# Substitutions in an antibody Fv against human Cyclin-J

The target is the cyclin N-terminal domain of human Cyclin-J: DIHQALRYKELKLPSYKGQSPQLSLRRYFADLIAIVSNRFTLCPSARHLAVYLLDLFMDRYDISIQQLHLVALSCLLLASKFEEKEDSVPKLEQLNSLGCMTNMNLVLTKQNLLHMELLLLETFQWNLC

The starting antibody Fv is: VH: QVQLVQSGAEVKKPGASVKVSCKASGYTSLYHLMHWVRQAPGQGLEWMGYIIIYRGEEKYAQNFQDRVTMTRDTSISTAYMELSRLRSDDTAVYYCARRTLEIFDEALAYWGQGTTVTVSS VL: DIVMSQSPSSLSASVGDRVTITCKSSQSLYDYDSGNNLLAWYQQKPGKSPKLLIYWASTRASGVPDRFSGSGSGTDFTLTISSLQPEDFATYYCQQELEDLTFGQGTKLEIK

The predicted pose of the binder on its target:
Amino acid sequence: DIHQALRYKELKLPSYKGQSPQLSLRRYFADLIAIVSNRFTLCPSARHLAVYLLDLFMDRYDISIQQLHLVALSCLLLASKFEEKEDSVPKLEQLNSLGCMTNMNLVLTKQNLLHMELLLLETFQWNLC
Amino acid sequence: QVQLVQSGAEVKKPGASVKVSCKASGYTSLYHLMHWVRQAPGQGLEWMGYIIIYRGEEKYAQNFQDRVTMTRDTSISTAYMELSRLRSDDTAVYYCARRTLEIFDEALAYWGQGTTVTVSS
Amino acid sequence: DIVMSQSPSSLSASVGDRVTITCKSSQSLYDYDSGNNLLAWYQQKPGKSPKLLIYWASTRASGVPDRFSGSGSGTDFTLTISSLQPEDFATYYCQQELEDLTFGQGTKLEIK
């Protein structure tokens, strides 16, 4: 079962130090986006858009690594909605089964994803206008 | 800063409907939820639901699901709440409210001034 | 629905007093994604709209005086006013945002 295999595989991400330099933090979450994008076979344009959204977000906000997992995955989810067919967009339960989510006891909720979607769209609109 | 300005007070008879408006000014993004909360005289605050402005999608509190309709007109930055089949116990002040668009930052930081709706025969 | 219970329903106090108001939720308000307890406190003066005082259980909203503080986690929360001022006459509400929104019944604070 691919779902269970993904759940038992740990993502090999660098340790986050809380006060890490901006480059180290950005690379960490860009790598997360790439790993997840590959697991869901998303097109390169979705991955590139997701990283772009993450960059916009990180230019504006200083948040914990725990919170940035929500942000990175929300960026990817939003990007996949723009760049992929509807049935190729990752589902909430698939995202929650990822090893990094279970290892950190992170559980995405519909409400948190909605709030993050709105924030990202506002962030994206501001920089396009 | 966001300012929420609501329509004026209404007096209605039982069985009628009321439609309250909430116009946003200042920072007028499409990317927010507009919540509606009411308060009967001498009573506490009661959440009625929200509307997702850019999508027009709503979520209603269970107690209001078959009587409330929330809509919006994005061209004039205005949200609406309509309550049908009014009863005398729907007499209340009705508020619109929203969060800031900050990650994990604030609950309902912005409130309208309130719209008094009186239902009497 | 997450039920929110406040106590006391009302209290009277003098200027300079320390007062506490408690709020209990029917389930934990801890949100794993944010790492915060999604509990807010509002102040409402007669004839006015509610004003946000505290969010995330303990974070003061912008412009809120230092005498207001929030504490607690999980299901039990407290709002404290360390030195009561005349303008603090109001009704106080707790509110959860973990699953939709629900408010406590309110606590009316009267200044003698």

The site includes a target helix running from Q111 to Q125, a neighbouring surface from F57 to V71, and a loop from N105 to T109. Antibody residues always carry VH or VL, unprefixed residues belong to the target, and numbering is sequential along each chain.

All structures and binding changes here come from a computer model's assessment of each interface, not from measurement. Each trial modifies the reference, the best design so far, and its substitutions carry forward only if it ranks higher.

## Trial 1: VH E106Y, VL D33A

VH E106 has no steady target contact, while VL D33 touches L70 and hydrogen-bonds to N112. What do tyrosine and alanine do in their places?

Prediction: The variant ranks far higher and becomes the reference. VH Y106 lies against Q111 and H115 and hydrogen-bonds to N112, while VL A33 keeps L70. The new contacts or the removal of negative charge may help, but neither substitution is tested alone.

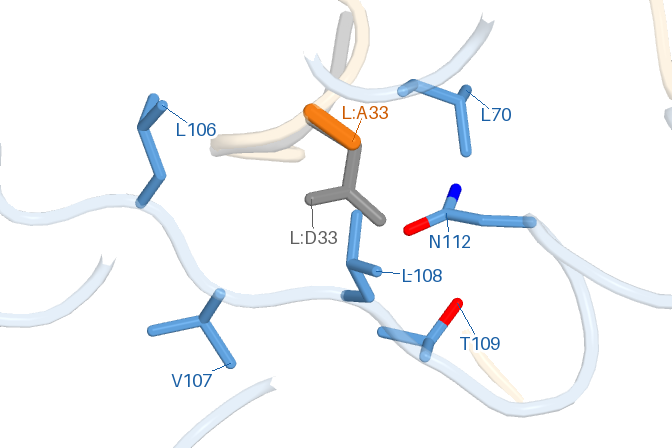
VL D33A near L70 and N112, with the old side chain gray, the new one orange and target residues blue. The close-ups each come from a single predicted structure, whose polar contacts are dashed; the text goes by what most predictions agree on, which may be fewer bonds.

## Trial 2: VH R99K, VH L101R, VH F104I

VH R99 hydrogen-bonds to H115, VH L101 touches E122, and VH F104 meets Q67 and L70. How do lysine, arginine and isoleucine compare?

Prediction: This design is expected to be a weaker binder. Those contacts persist, VH R101 adds a salt bridge to E122, and VH I104 reaches M116. Hydrogen bonds lost elsewhere, from VH S29 to E122 and VL S34 to Q67, may outweigh the gains.

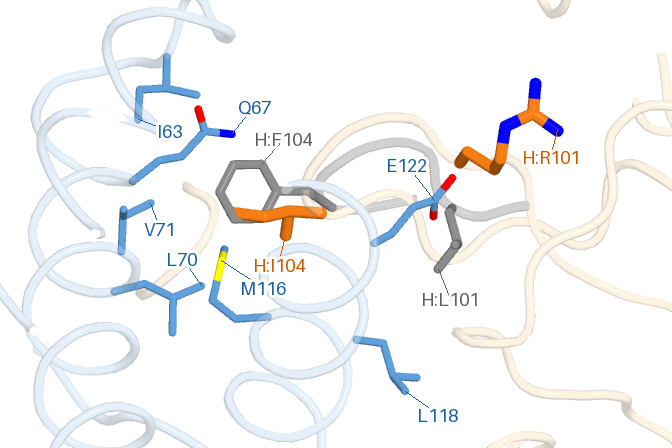
VH F104I and VH L101R with Q67, L70, M116 and E122.

## Trial 3: VH I52M, VL A33Q

VH I52 rests on L114, and VL A33 on L70. What follows from lengthening both?

Prediction: The pair is predicted to be harmful. VH M52 adds L118 and VL Q33 hydrogen-bonds to S74, but VH F104 trades Q67 and L70 for M116. Glutamine may disturb the packing around L70.

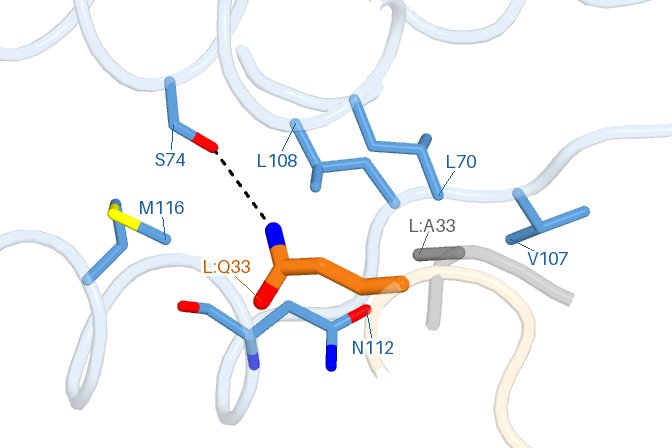
VL A33Q with L70, S74 and N112.

## Trial 4: VH R55I, VH I103K

VH R55 forms a salt bridge with E117 near the like-charged K81, and VH I103 nestles against F57, I63 and L119. What if the first becomes nonpolar and the second charged?

Prediction: The design ranks far lower, and the model cannot place it reliably. Putting lysine in a hydrophobic patch is a plausible cause, as is removing the salt bridge.

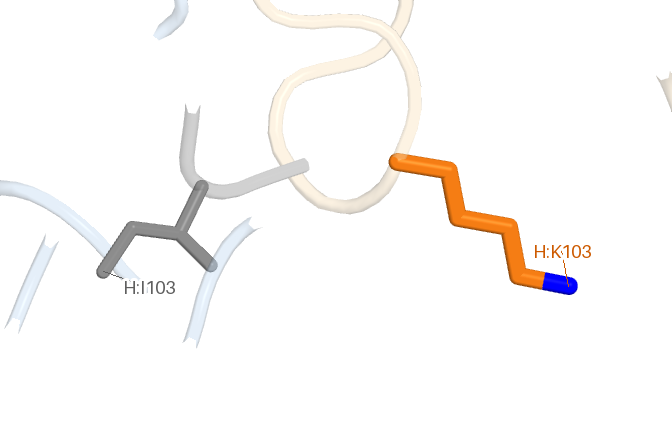
VH I103K, with the old binder laid onto the new pose.

## Trial 5: VH I53F, VH Y106R, VL A33S

VH I53 has no steady partner, VH Y106 meets Q111, N112 and H115, and VL A33 touches L70. How do these replacements fare?

Prediction: The ranking is about the same. VH R106 still lies along Q111 and H115, and VL S33 hydrogen-bonds to N112, perhaps replacing the tyrosine's bond. VH F53 stays unengaged.

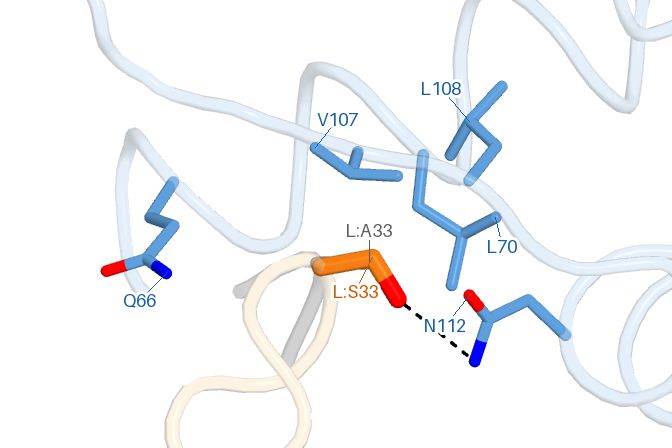
VL A33S with L70 and N112.

## Trial 6: VH I52V, VH R99E

VH I52 contacts L114, and VH R99 hydrogen-bonds to H115. What comes of trimming one and reversing the other's charge?

Prediction: Together they are predicted to be harmless. VH V52 retains L114, and VH E99 touches H115 without the bond, suggesting that positive charge is dispensable there.

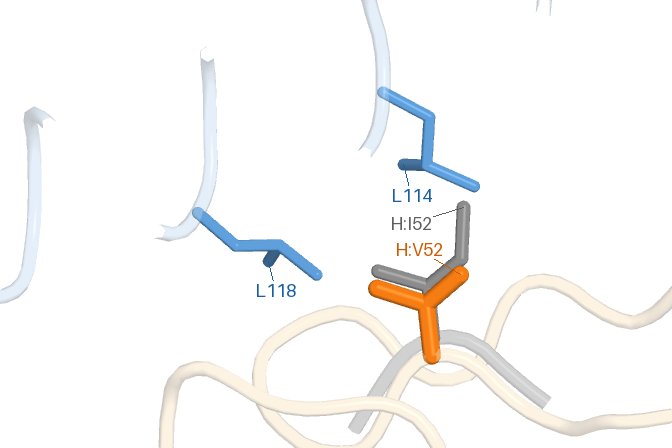
VH I52V with L114 and L118.

## Trial 7: VL Y32I, VL A33V, VL E97S

VL Y32 and VL E97 make backbone hydrogen bonds to Q66 and Q111 respectively, and VL A33 touches L70. Does changing their side chains matter?

Prediction: The rank hardly moves. Both bonds survive, as backbone bonds often do when side chains change. VL V33 also reaches L108, without evident benefit.

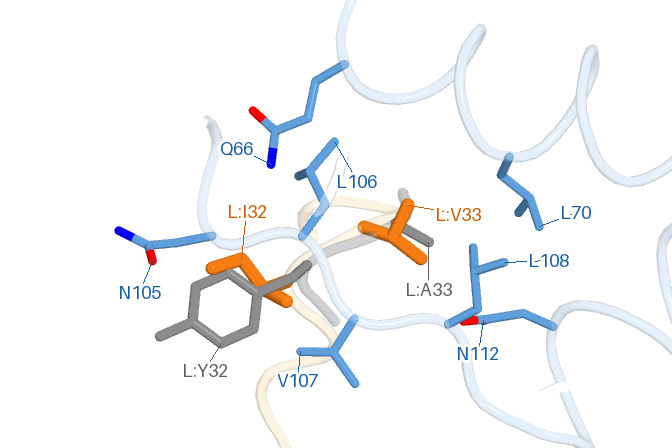
VL A33V and VL Y32I with Q66, L70 and L108.

## Trial 8: VL D31N, VL L98H

VL D31 hydrogen-bonds to N112, and VL L98 makes a backbone bond to Q111. How do asparagine and histidine perform?

Prediction: A weaker binder is expected. VL N31 keeps its bond, but VL H98 only grazes Q111, and VL E97 loses its backbone bond too. A looser hold on Q111 may be responsible.

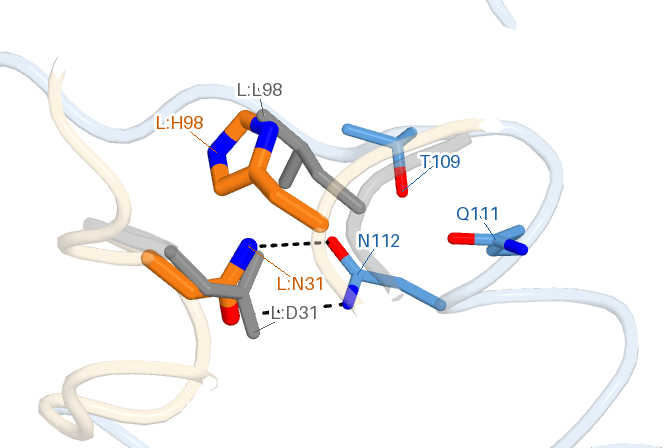
VL D31N and VL L98H with T109, Q111 and N112.

## Trial 9: VH I53L

VH I53 makes no lasting contact with the target. What does its isomer leucine change?

Prediction: The substitution is predicted to be harmless. Contacts shift elsewhere, but VH L53 also stays off the target, which probably explains the tolerance.

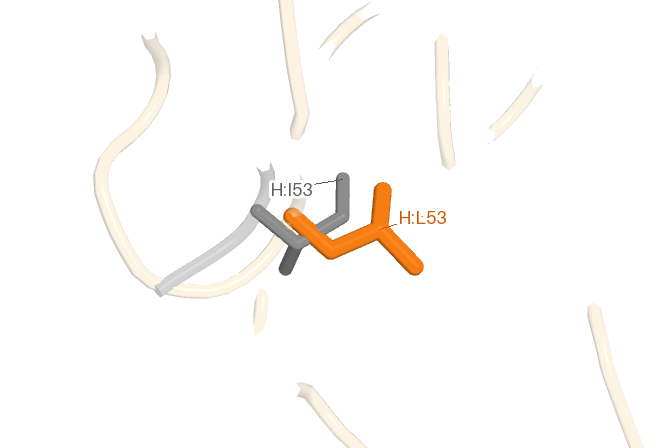
VH I53L, with no target residue close enough to draw.

## Trial 10: VH L101H, VH I103P, VL Y32S

VH L101 touches E122, VH I103 meets F57, I63 and L119, and VL Y32 has a backbone bond to Q66. What do histidine, proline and serine bring?

Prediction: The variant is expected to be a stronger binder and becomes the reference. VH H101 hydrogen-bonds to E122, VH P103 adds Y61, and VL S32 touches L106 and bonds to the V107 backbone. Histidine plausibly suits the carboxylate, proline the nonpolar patch, and small serine a close approach to the loop, but their contributions cannot be separated.

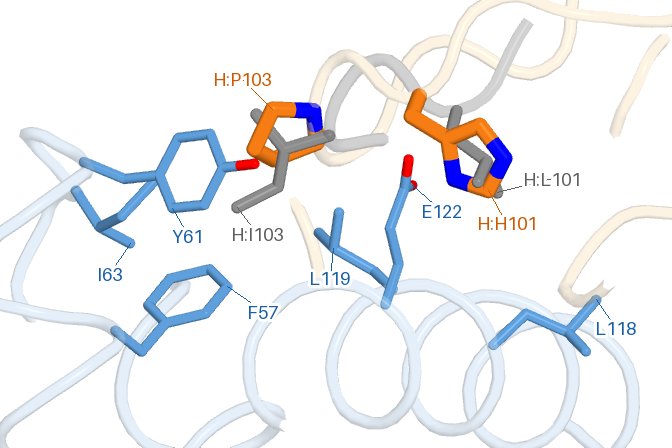
VH I103P and VH L101H with F57, Y61, I63, L119 and E122.

## Trial 11: VH Y27N, VH Y31Q, VH E102Q

VH Y27 hydrogen-bonds to E122, VH Y31 covers L118, L121, E122 and Q125, and VH E102 lacks a steady partner. What happens with amides at all three?

Prediction: The design ranks about level with the reference. VH N27 keeps the bond, VH Q31 loses only Q125, and VH Q102 gains a backbone bond to H115. Neither ring appears essential.

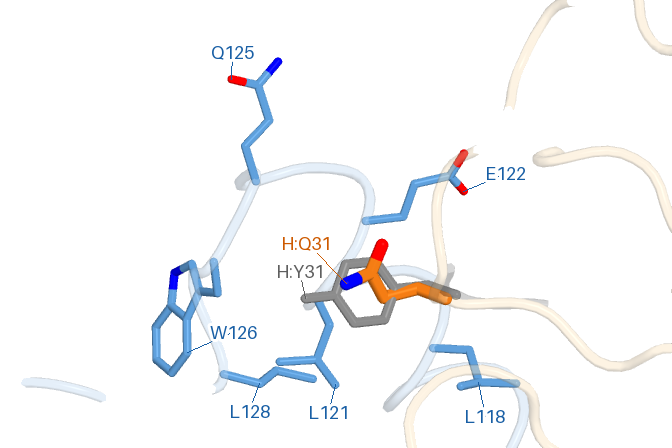
VH Y31Q with L118, L121, E122 and Q125.

## Trial 12: VH Y31F, VL A33L

VH Y31 lies along the helix from L118 to Q125, and VL A33 touches L70. What does making both more hydrophobic do?

Prediction: Expected binding is essentially unchanged. VH F31 adds I2, and VL L33 adds Q67, N112 and M116. However, VH Y27 and VH H101 lose their bonds to E122, possibly cancelling any gain.

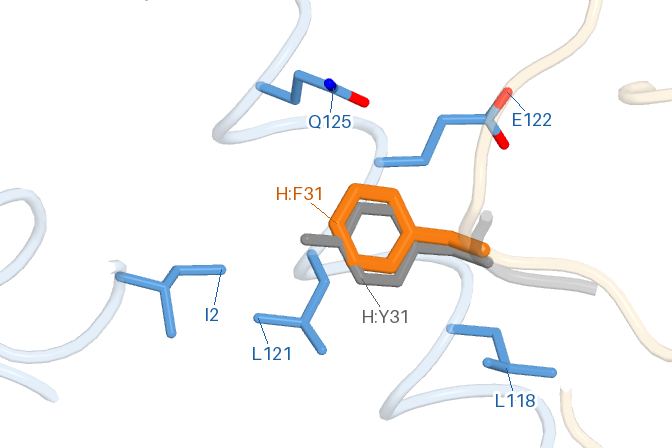
VH Y31F with I2, L118, L121 and E122.

## Trial 13: VL A33I, VL L98T

VL A33 contacts L70, while VL L98 now just brushes Q111. How do beta-branched residues fare here?

Prediction: This variant ranks lower. VL I33 spreads onto L106, V107, L108 and N112, while VL T98 remains marginal. The cost may lie elsewhere, as VH H101 loses its E122 bond, but the contacts give no clear explanation.

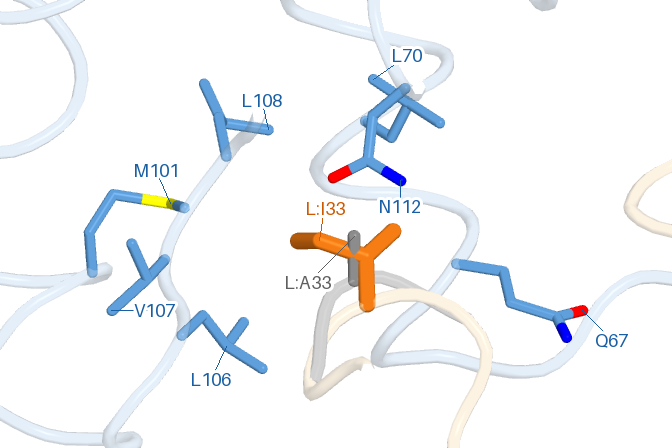
VL A33I with L70, L106, V107 and L108.

## Trial 14: VH Y50L

VH Y50 leans on L114. What is the effect of leucine?

Prediction: The change is predicted to be harmless. VH L50 has no steady target contact, so the ring's contact seems to contribute little.

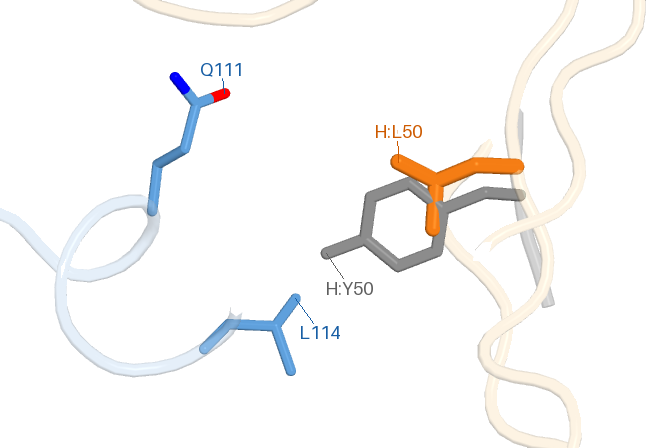
VH Y50L with Q111 and L114.

## Trial 15: VH H101L, VH Y106P, VL S34L

VH H101 hydrogen-bonds to E122, VH Y106 touches H115, and VL S34 has a backbone bond to Q67. What if all become nonpolar?

Prediction: The rank stays about the same. Both new VH residues disengage, while VL L34 keeps its bond and adds L70. Gains may offset losses, or the lost contacts may matter little.

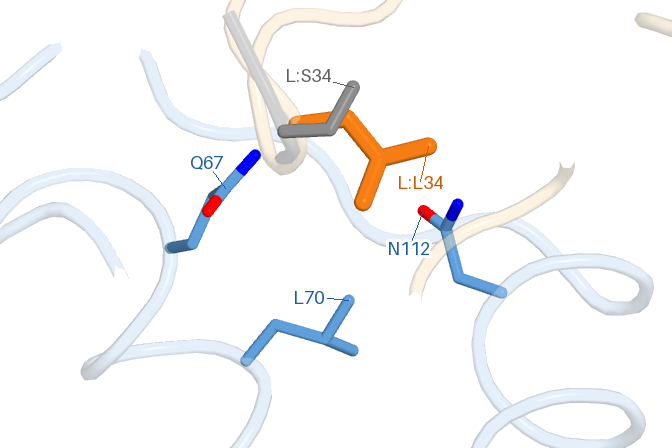
VL S34L with Q67, L70 and N112.

## Trial 16: VL S34V

VL S34 meets Q67 through a backbone hydrogen bond. How does valine compare?

Prediction: Valine is predicted to be slightly helpful and joins the reference. Its backbone bond persists, while VH Y106 regains Q111 and its bond to N112, suggesting an indirect effect.

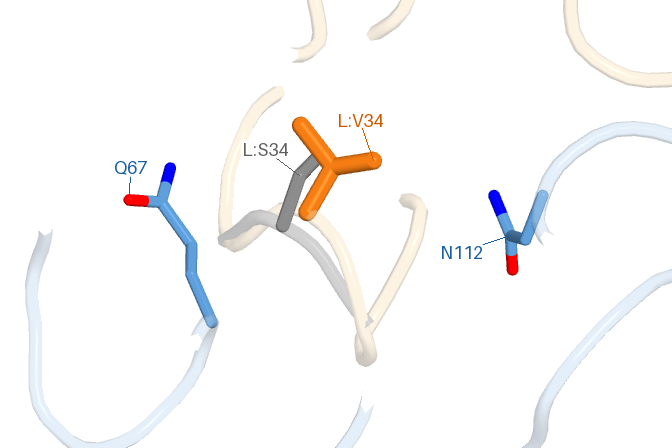
VL S34V with Q67 and N112.

## Trial 17: VH Y31I

VH Y31 sits against L118, L121, E122 and Q125. What happens when isoleucine replaces it?

Prediction: Similar binding is expected. VH I31 keeps those partners and adds I2, while VH Y54 loses its bond to E117. Covering this surface apparently needs no ring.

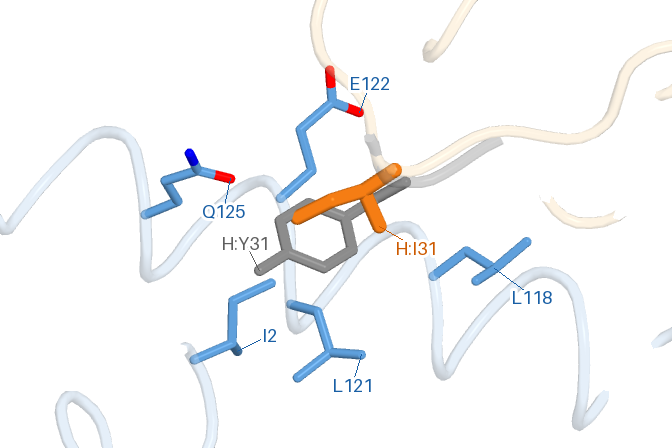
VH Y31I with I2, L118, L121, E122 and Q125.

## The resulting design

The best design carries VH L101H, VH I103P, VH E106Y, VL Y32S, VL D33A and VL S34V. It ranks far higher than the start, with a confidently predicted interface.

Its sequence is: VH: QVQLVQSGAEVKKPGASVKVSCKASGYTSLYHLMHWVRQAPGQGLEWMGYIIIYRGEEKYAQNFQDRVTMTRDTSISTAYMELSRLRSDDTAVYYCARRTHEPFDYALAYWGQGTTVTVSS VL: DIVMSQSPSSLSASVGDRVTITCKSSQSLYDSAVGNNLLAWYQQKPGKSPKLLIYWASTRASGVPDRFSGSGSGTDFTLTISSLQPEDFATYYCQQELEDLTFGQGTKLEIK

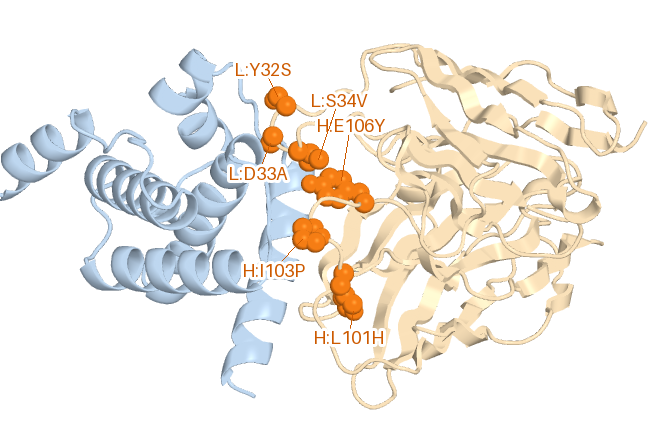
The final complex, with the target pale blue, the binder pale orange and side chains that differ from the start as orange spheres.

## What Cyclin-J wants from a binder

The predictions favor nonpolar residues on the hydrophobic patch: VH P103 against F57, Y61 and L119, and VH F104 against I63, L70 and M116. VH Y31, VH L33, VH I52 and VH Y54 cover the helix's L114, L118 and L121, with considerable freedom at VH 31.

Polar partners surround this core in the preferred design: VH R55 for E117, VH H101 for E122, and VL D31 and VH Y106 for N112. VL S32, VL A33 and VL V34 combine compact side chains with backbone bonds to Q66 and Q67. VL 33 also tolerates serine, valine and leucine, so no simple size rule applies.

The predictions most disfavor lysine at VH 103 combined with loss of VH R55, and the acidic pair VH E106 and VL D33. Glutamine or isoleucine at VL 33, and replacements of VH F104 or VL L98, also merit caution, though each is tested only alongside other substitutions.